# Side-chain preferences of a nanobody against a DUF721 protein

The target is a DUF721 domain-containing protein from Gammaproteobacteria, and the binder is a nanobody (VHH).

Target sequence: MASDRRREGRRAARVVKDLLEERHRPRNALERLVKHAALRESWTEQLRAVLPPAIAPHCSVGDMDGARLTIHVVDSSWATRLRFELPKVEPALRALGDFAAVEEIRIRTAP

Starting nanobody: QVQLVESGGGSVQAGGSLRLSCAASGVTSSILTMGWFRQAPGKQREFVAAIDLKDGKTYYADSVKGRFTITRDNAKNTMYLQMDSLKPEDTAVYYCNAGVRVGPGRSESYWGQGTQVTVSS

Structure prediction before any mutation:
């Protein structure tokens, strides 16, 4: 789909107008980007609220896709500590609205 | 269109008590969780208390354990937060939250508009 927007530009001015109108909805595209970033920030705040204080600053929510939560951790040392604590934390996390349906937690370290 | 209606906020002296209520309406499927968050001016929103409605287990932030109690009236989809031994640092806007099932492995979170709690020394 990413390729179709340039290939269709060979048509008459009407086709160009349609592309420009879609491209010139930057408020909508920018608004969607800002909303997604705000969601990750909110999820991260909630995650950190139930984590031990020593671990919390090193963890963030990477993504929430259906029942799968992905937690990003700054390095493998902190990831190991999180894995140790997770069974204790997981029930408290699932008691929060945004995480109520989570069934799988994946831990990923920074690249 | 789930709606959460909060009540019970107000002003109280340190050492006093308040009881917050959160009533959920417009729910067409299961409510999975209910809880409270709070936000003081210039601070990030923080977790206060939650109840998992499937098993009735409750969870509290360390800062409120022993002072706050979350309960639920199953018949009314209403949650309460009893706040005892209030301290000036409990001053914040308190937000009700509910997690509602919207599909297999999926929930949506709904928030109230917030109620002000002010604790003066």
């Amino acid at each position: 789909m990413a390729s179709d927007r340039r290939r269709e530009g060979r048509r008459a001015a009407r086709v160009v107008k349609d592309l420009l109108e879609e491209r010139h909805r930057p408020r909508n595209a920018l608004e969607r980007l800002v909303k997604h970033a705000a969601l990750r920030e909110s999820w991260t705040e909630q995650l950190r609220a139930v984590l031990p204080p020593a671990i919390a600053p090193h963890c963030s929510v990477g993504d929430m896709d259906g029942a799968r939560l992905t937690i990003h951790v700054v390095d493998s040392s902190w990831a190991t500590r999180l894995r140790f604590e997770l069974p204790k934390v997981e029930p408290a996390l699932r008691a929060l609205g945004d995480f109520a349906a989570v069934e799988e937690i994946r831990i990923r370290t920074a690249p | 269109q789930v709606q959460l209606v909060e009540s019970g906020g107000g002003s109280v002296q340190a050492g006093g008590s308040l009881r917050l209520s959160c009533a959920a309406s417009g729910v067409t499927s299961s409510i999975l969780t209910m809880g409270w968050f709070r936000q003081a001016p210039g601070k990030q929103r923080e977790f206060v208390a939650a109840i998992d409605l499937k098993d009735g287990k409750t969870y509290y932030a360390d800062s409120v354990k022993g002072r706050f109690t979350i309960t639920r009236d199953n018949a009314k989809n209403t949650m309460y937060l009893q706040m005892d031994s209030l301290k000036p640092e409990d001053t914040a806007v308190y937000y009700c939250n509910a997690g509602v099932r919207v599909g297999p492995g999926r929930s949506e979170s709904y928030w109230g508009q917030g109620t002000q709690v002010t604790v003066s020394s």

The site is a largely nonpolar, mostly helical surface. The nanobody's framework residues F37 and F47 cover target L96, with F47 also reaching target A49 and V50. In CDR2, Y59 lies across target P91, A92 and A95, and binder A50 meets A95. In CDR1, L32 rests on target A100 and T33 on target A95. Binder T33, N97 and S107 hydrogen-bond to the backbone of target G97, and binder S109 bonds to target D98.

Numbering runs sequentially along each chain, not by an antibody scheme. Every structure and binding effect here is computed rather than measured. Each round makes swaps in the binder and compares the result with the working design, the best so far.

## Round 1: Y59->L

The change is Y59->L, and the predicted hold on the target is far looser. The tyrosine spans target P91, A92 and A95, whereas the leucine variant has no reliable placement. A smaller side chain may cover this patch too poorly in the present arrangement.

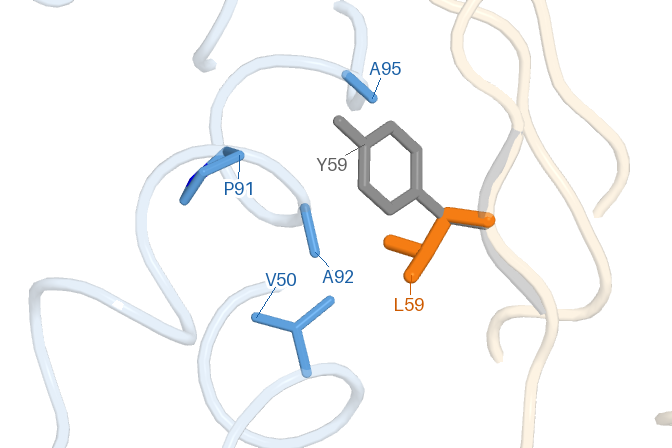
Y59->L is overlaid on the earlier pose, with the old side chain gray, the new one orange, and target V50, P91, A92 and A95 blue. Only one of the repeated predictions is pictured each time, with dashes for its possible hydrogen bonds; the description keeps to bonds found in a majority of the models.

## Round 2: A50->I, G105->I, S107->A

Per the model, A50->I, G105->I and S107->A together probably lower affinity sharply. Beforehand, binder A50 sits against target A95, G105 grazes target G66, A67 and A101, and S107 bonds to target G97. Alanine removes the bonding hydroxyl and the isoleucines add bulk, but no dependable complex emerges, and the blame cannot be divided.

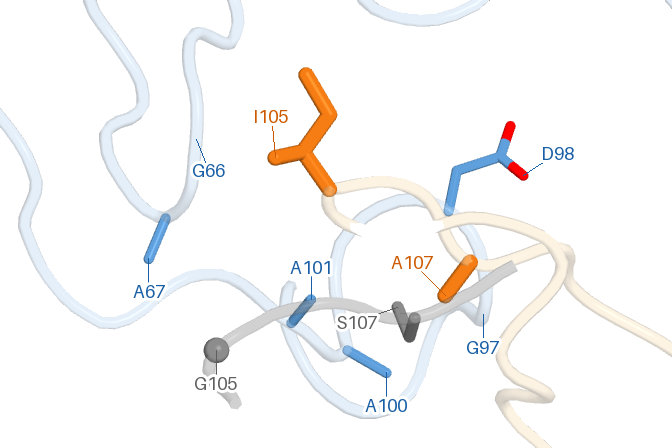
S107->A and G105->I are shown with target G66, A67, G97, D98, A100 and A101.

## Round 3: R106->S

Swap in R106->S and the nanobody ends up a stronger predicted binder. Arginine and serine alike only brush target A101 from CDR3, so these contacts do not explain the gain. S106 enters the working design.

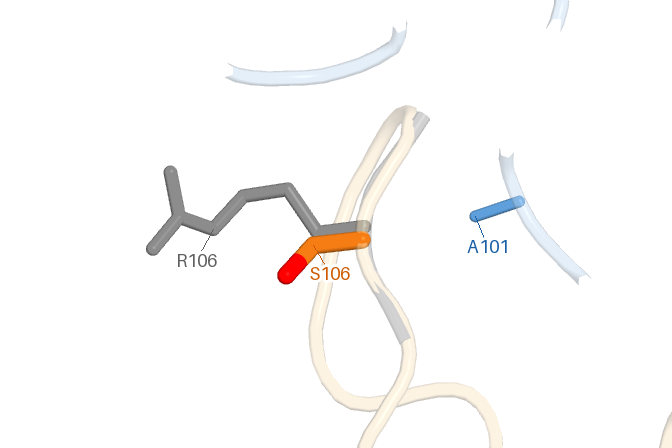
R106->S is shown beside target A101.

## Round 4: T33->R, G99->P, G105->S

With T33->R, G99->P and G105->S, the binder is expected to rank far below the working design. In that design, T33 meets target A95 and A100, G99 skims target G97, and G105 shares a backbone hydrogen bond with target A67. The variant cannot be placed with confidence. Arginine's bulk or proline's rigidity could be responsible, though neither is tested alone.

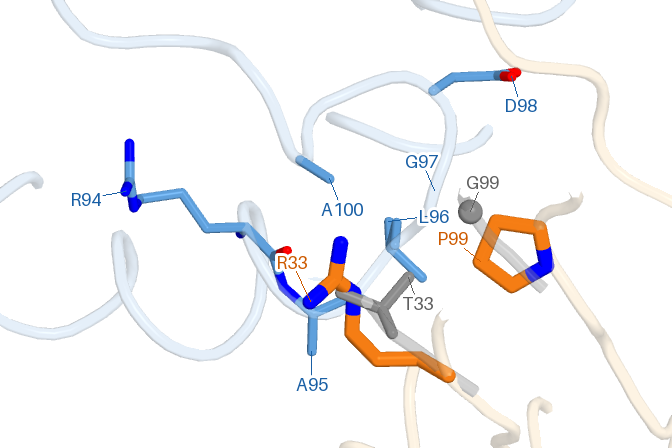
T33->R and G99->P are shown with target R94 through D98 and A100.

## Round 5: L32->F

The swap L32->F leaves the modelled grip much looser. Leucine rests on target A100, and with phenylalanine the binding position becomes uncertain. The rigid ring may be hard to accommodate with the rest of the interface as it stands.

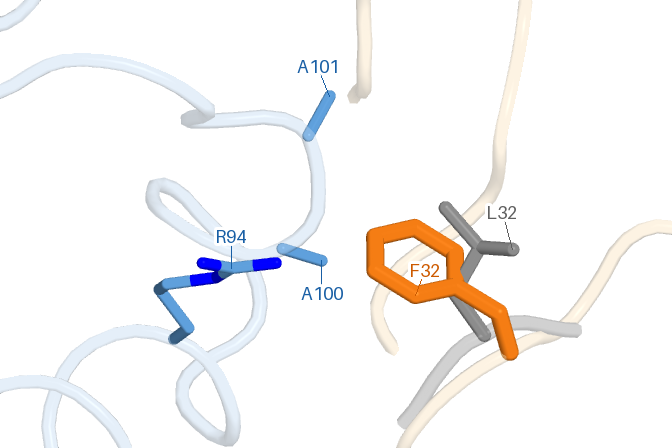
L32->F is overlaid on the earlier pose near target R94, A100 and A101.

## Round 6: V102->T

According to the model, V102->T probably leaves affinity about the same. Neither side chain keeps in contact with the target, which may explain the tolerance at this CDR3 position. The working design retains valine.

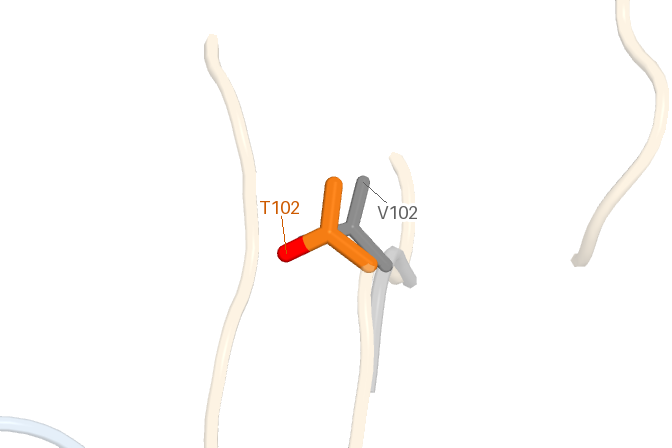
V102->T is shown, with no target residue close enough to draw.

## Round 7: Y59->L

Swap in Y59->L, now alongside S106, and predicted binding ends up far weaker. Leucine keeps target A92 but loses the tyrosine's reach to P91 and A95. Elsewhere, binder S109 trades packing against target D98 for a hydrogen bond to its backbone. The lost nonpolar coverage plausibly outweighs that bond.

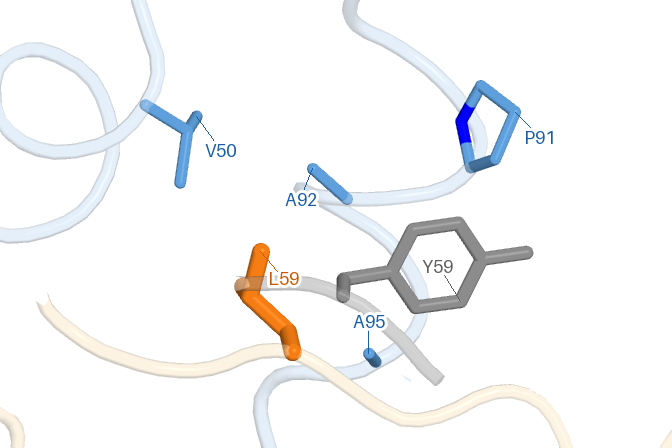
Y59->L is shown with target V50, P91, A92 and A95.

## Round 8: T33->I

With T33->I, the binder likely ranks far below the working design in computed affinity. Threonine fits against target A95 and A100, while the variant finds no convincing fit. Isoleucine keeps the branching but replaces the hydroxyl with a larger hydrocarbon group, so size or polarity may matter.

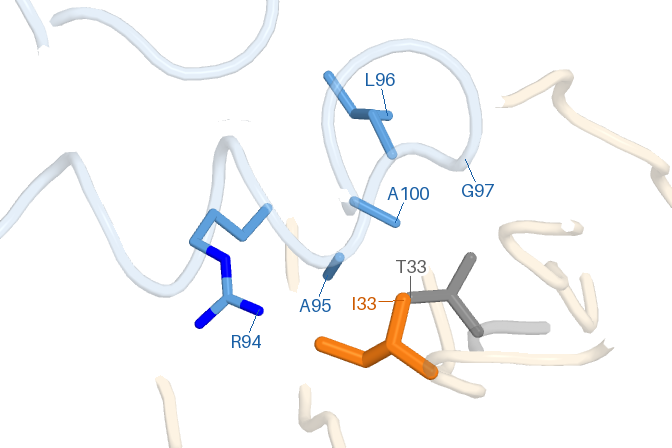
T33->I is shown among target R94, A95, L96, G97 and A100.

## Round 9: S107->Q

The change is S107->Q, and the expected hold is much looser. Serine bonds from CDR3 to the backbone of target G97, and glutamine yields no trustworthy structure. Its amide can also donate hydrogen bonds, but probably extends too far to replace this one.

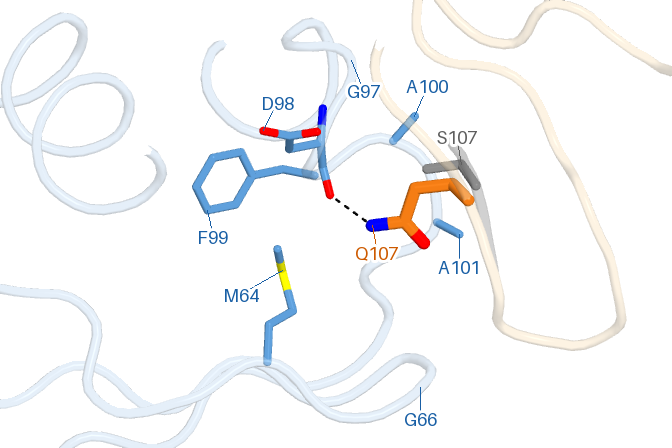
S107->Q is shown with target M64, G66 and G97 through A101.

## Round 10: T33->Y

Per the model, T33->Y probably cuts affinity heavily. Threonine's contacts with target A95 and A100 give way to an unresolved arrangement. Tyrosine carries a hydroxyl yet also fares badly, suggesting that room is limited here.

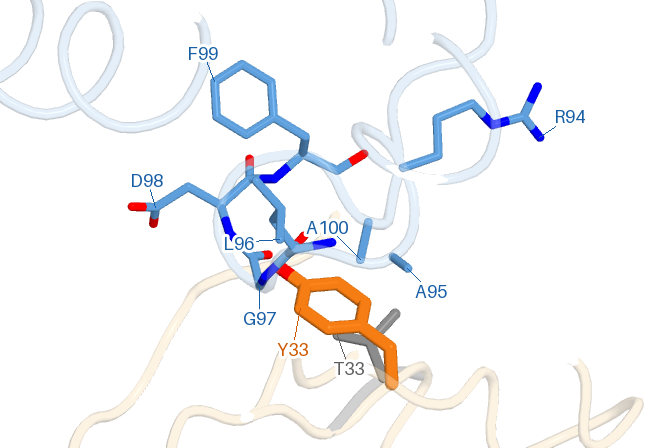
T33->Y is overlaid on the earlier pose beside target R94 through A100.

## Round 11: L32->Y, D55->N, S106->R

Swap in L32->Y, D55->N and S106->R and the result is a far weaker predicted binder. Binder L32 had met target A100, D55 had no lasting contact, and S106 had grazed target A101. The new contacts are uncertain. Reversing round 3 and adding a ring at position 32 may both contribute.

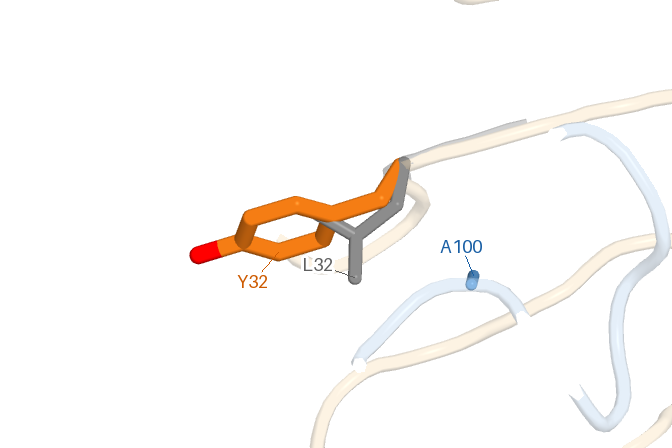
L32->Y is overlaid on the earlier pose beside target A100.

## Round 12: G99->R, G105->R, S107->D

With G99->R, G105->R and S107->D, predicted binding falls far below that of the working design. The original residues lie by target G97 and A67, and the variant has no settled position. Aspartate cannot donate a hydrogen bond as serine does and might repel target D98, although the combined swaps obscure the cause.

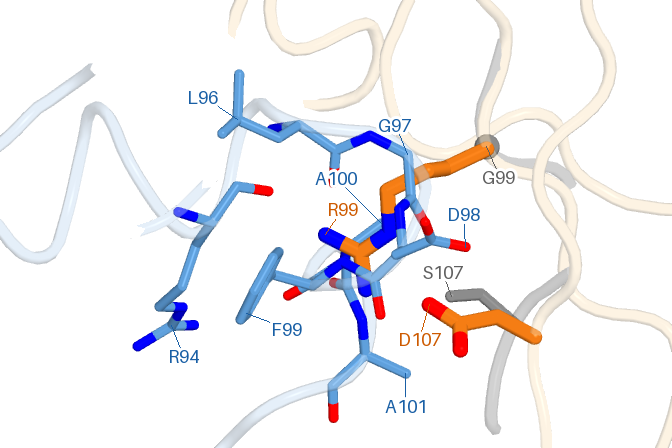
G99->R and S107->D are overlaid on the earlier pose with target R94 and L96 through A101.

## Round 13: T33->S, D52->N, S106->Y

The changes are T33->S, D52->N and S106->Y, and the computed hold is looser. S33 keeps target A95 and bonds to its backbone, but loses A100. Binder position 52 still makes no stable contact, while Y106 leans on target G66 instead of skimming A101. Threonine's methyl group may be missed, but its effect is not isolated.

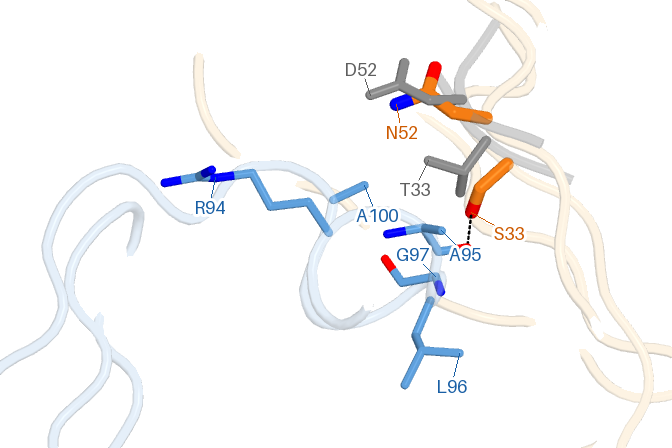
T33->S and D52->N are shown with target R94, A95, L96, G97 and A100.

## Round 14: S107->T

The model indicates that S107->T probably lowers affinity greatly. Threonine retains a hydroxyl like the one that bonds to target G97, yet no credible complex results. Even an added methyl group may crowd this approach to the backbone.

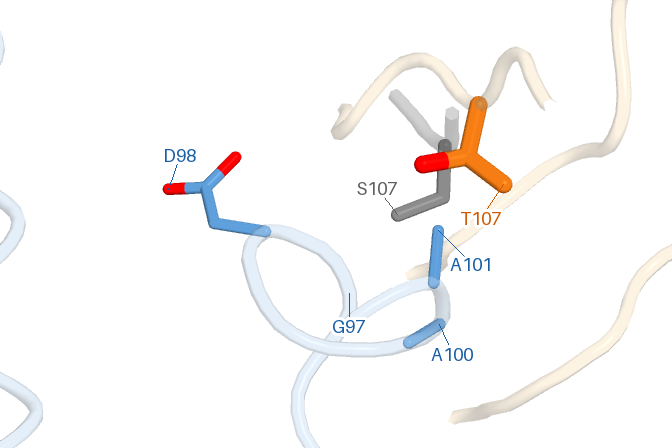
S107->T is shown with target G97, D98, A100 and A101.

## Round 15: G105->R

Swap in G105->R and the nanobody is predicted to bind more strongly. In place of glycine's backbone bond to target A67, arginine lies against A67 and forms a salt bridge with target E103. Binder F47 and W111 also gain packing with target A49 and Q46, respectively. The charge pairing plausibly helps, and the loss in round 12 now appears to depend on the accompanying swaps. R105 is carried forward.

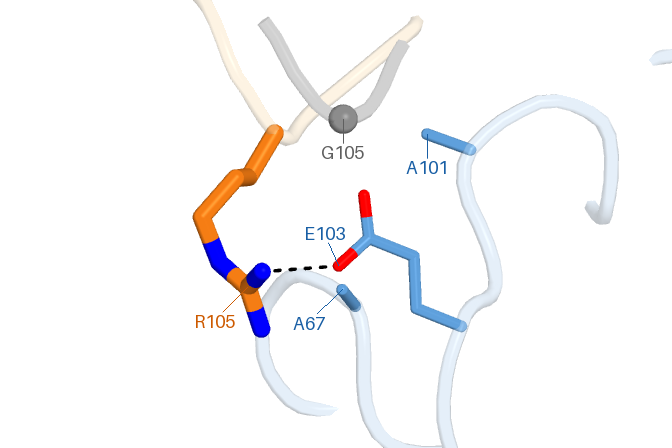
G105->R is shown with target A67, A101 and E103.

## Round 16: L32->F

With L32->F, now alongside R105, the binder is expected to rank far below the working design. Leucine's contact with target A100 again gives way to an uncertain placement, so R105 does not seem to make the ring acceptable.

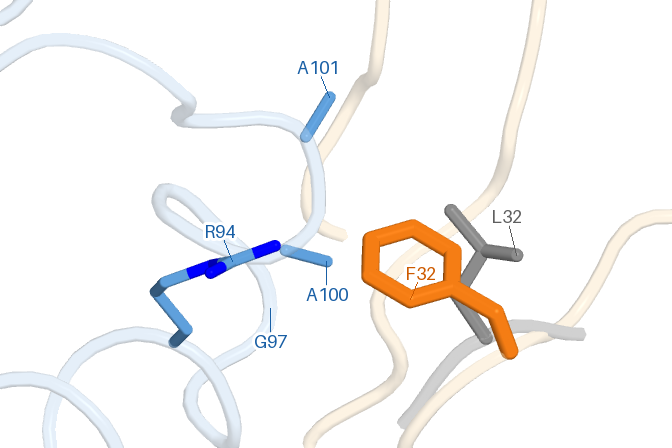
L32->F is overlaid on the earlier pose near target R94, G97, A100 and A101.

## Round 17: L32->F, Y59->L, N97->S

The changes are L32->F, Y59->L and N97->S, and the predicted hold is tighter. F32 keeps the contact with target A100, and L59 covers target P91 and A92 but not A95. In CDR3, S97 gives up asparagine's bond to target G97 and has no persistent partner.

The nanobody also shifts. Its Q44 now meets target R48, and its A50 leaves target A95. Binder F47 exchanges packing on target A49 and L96 for packing on A92 and a backbone-to-backbone bond with A49.

L32->F and Y59->L each fare badly alone, so the benefit appears to depend on the combination. Shortening binder N97 may permit the shift, but that swap is never tested separately. All three are kept.

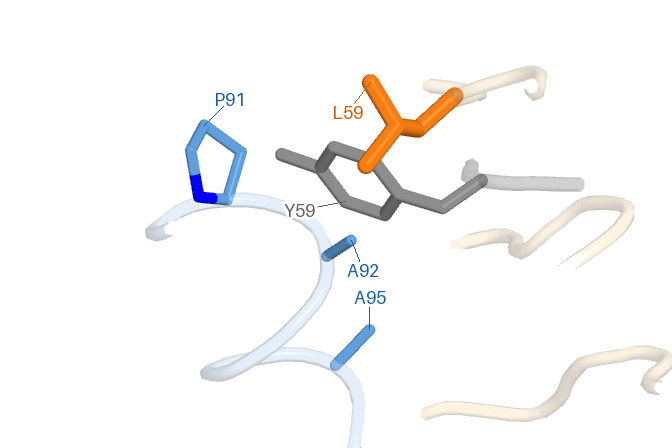
Y59->L is shown with target P91, A92 and A95.

## The resulting design

The best design comes from round 17 and carries L32->F, Y59->L, N97->S, G105->R and R106->S. Its predicted binding is far better than that of the starting nanobody, and its interface is modelled with confidence.

Final sequence: QVQLVESGGGSVQAGGSLRLSCAASGVTSSIFTMGWFRQAPGKQREFVAAIDLKDGKTLYADSVKGRFTITRDNAKNTMYLQMDSLKPEDTAVYYCSAGVRVGPRSSESYWGQGTQVTVSS

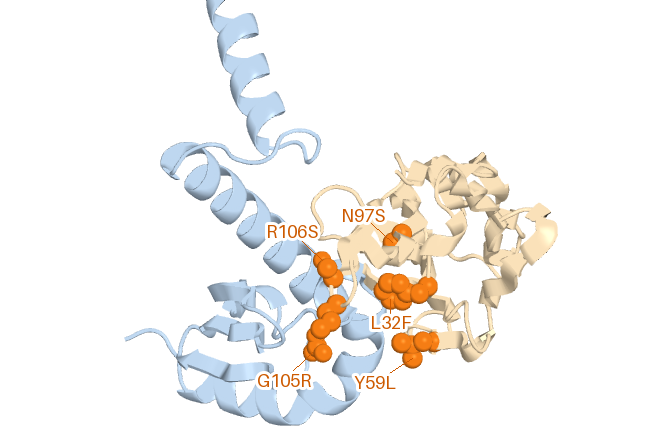
The whole final complex is shown with the target pale blue, the binder pale orange, and side chains that differ from the start as orange spheres.

## What the target wants from a binder

The predictions favor aromatic framework residues over the nonpolar patch, although these positions are never varied. In the final complex, binder F37 covers target A49 and L96, F47 covers target V50 and A92, and W111 meets target Q46 and L96. Polar side chains add hydrogen bonds, from binder Q44 to the backbone of target R48, from S107 to target G97, and from S109 to target Q46, G97 and D98.

Small hydroxyl-bearing residues are preferred at binder positions 33 and 107, threonine and serine respectively, and every larger replacement tried there is strongly disfavored. Serine is preferred to arginine at 106. Arginine is preferred to glycine at 105, though its salt bridge is not among the final contacts. Binder E108 remains near the like-charged target E22, with untested consequences.

The predictions argue against phenylalanine at binder position 32 or leucine at 59 as lone swaps. They favor these nonpolar side chains when introduced together with S97, in the shifted arrangement where F32 rests on target A100 and L59 on target P91 and A92.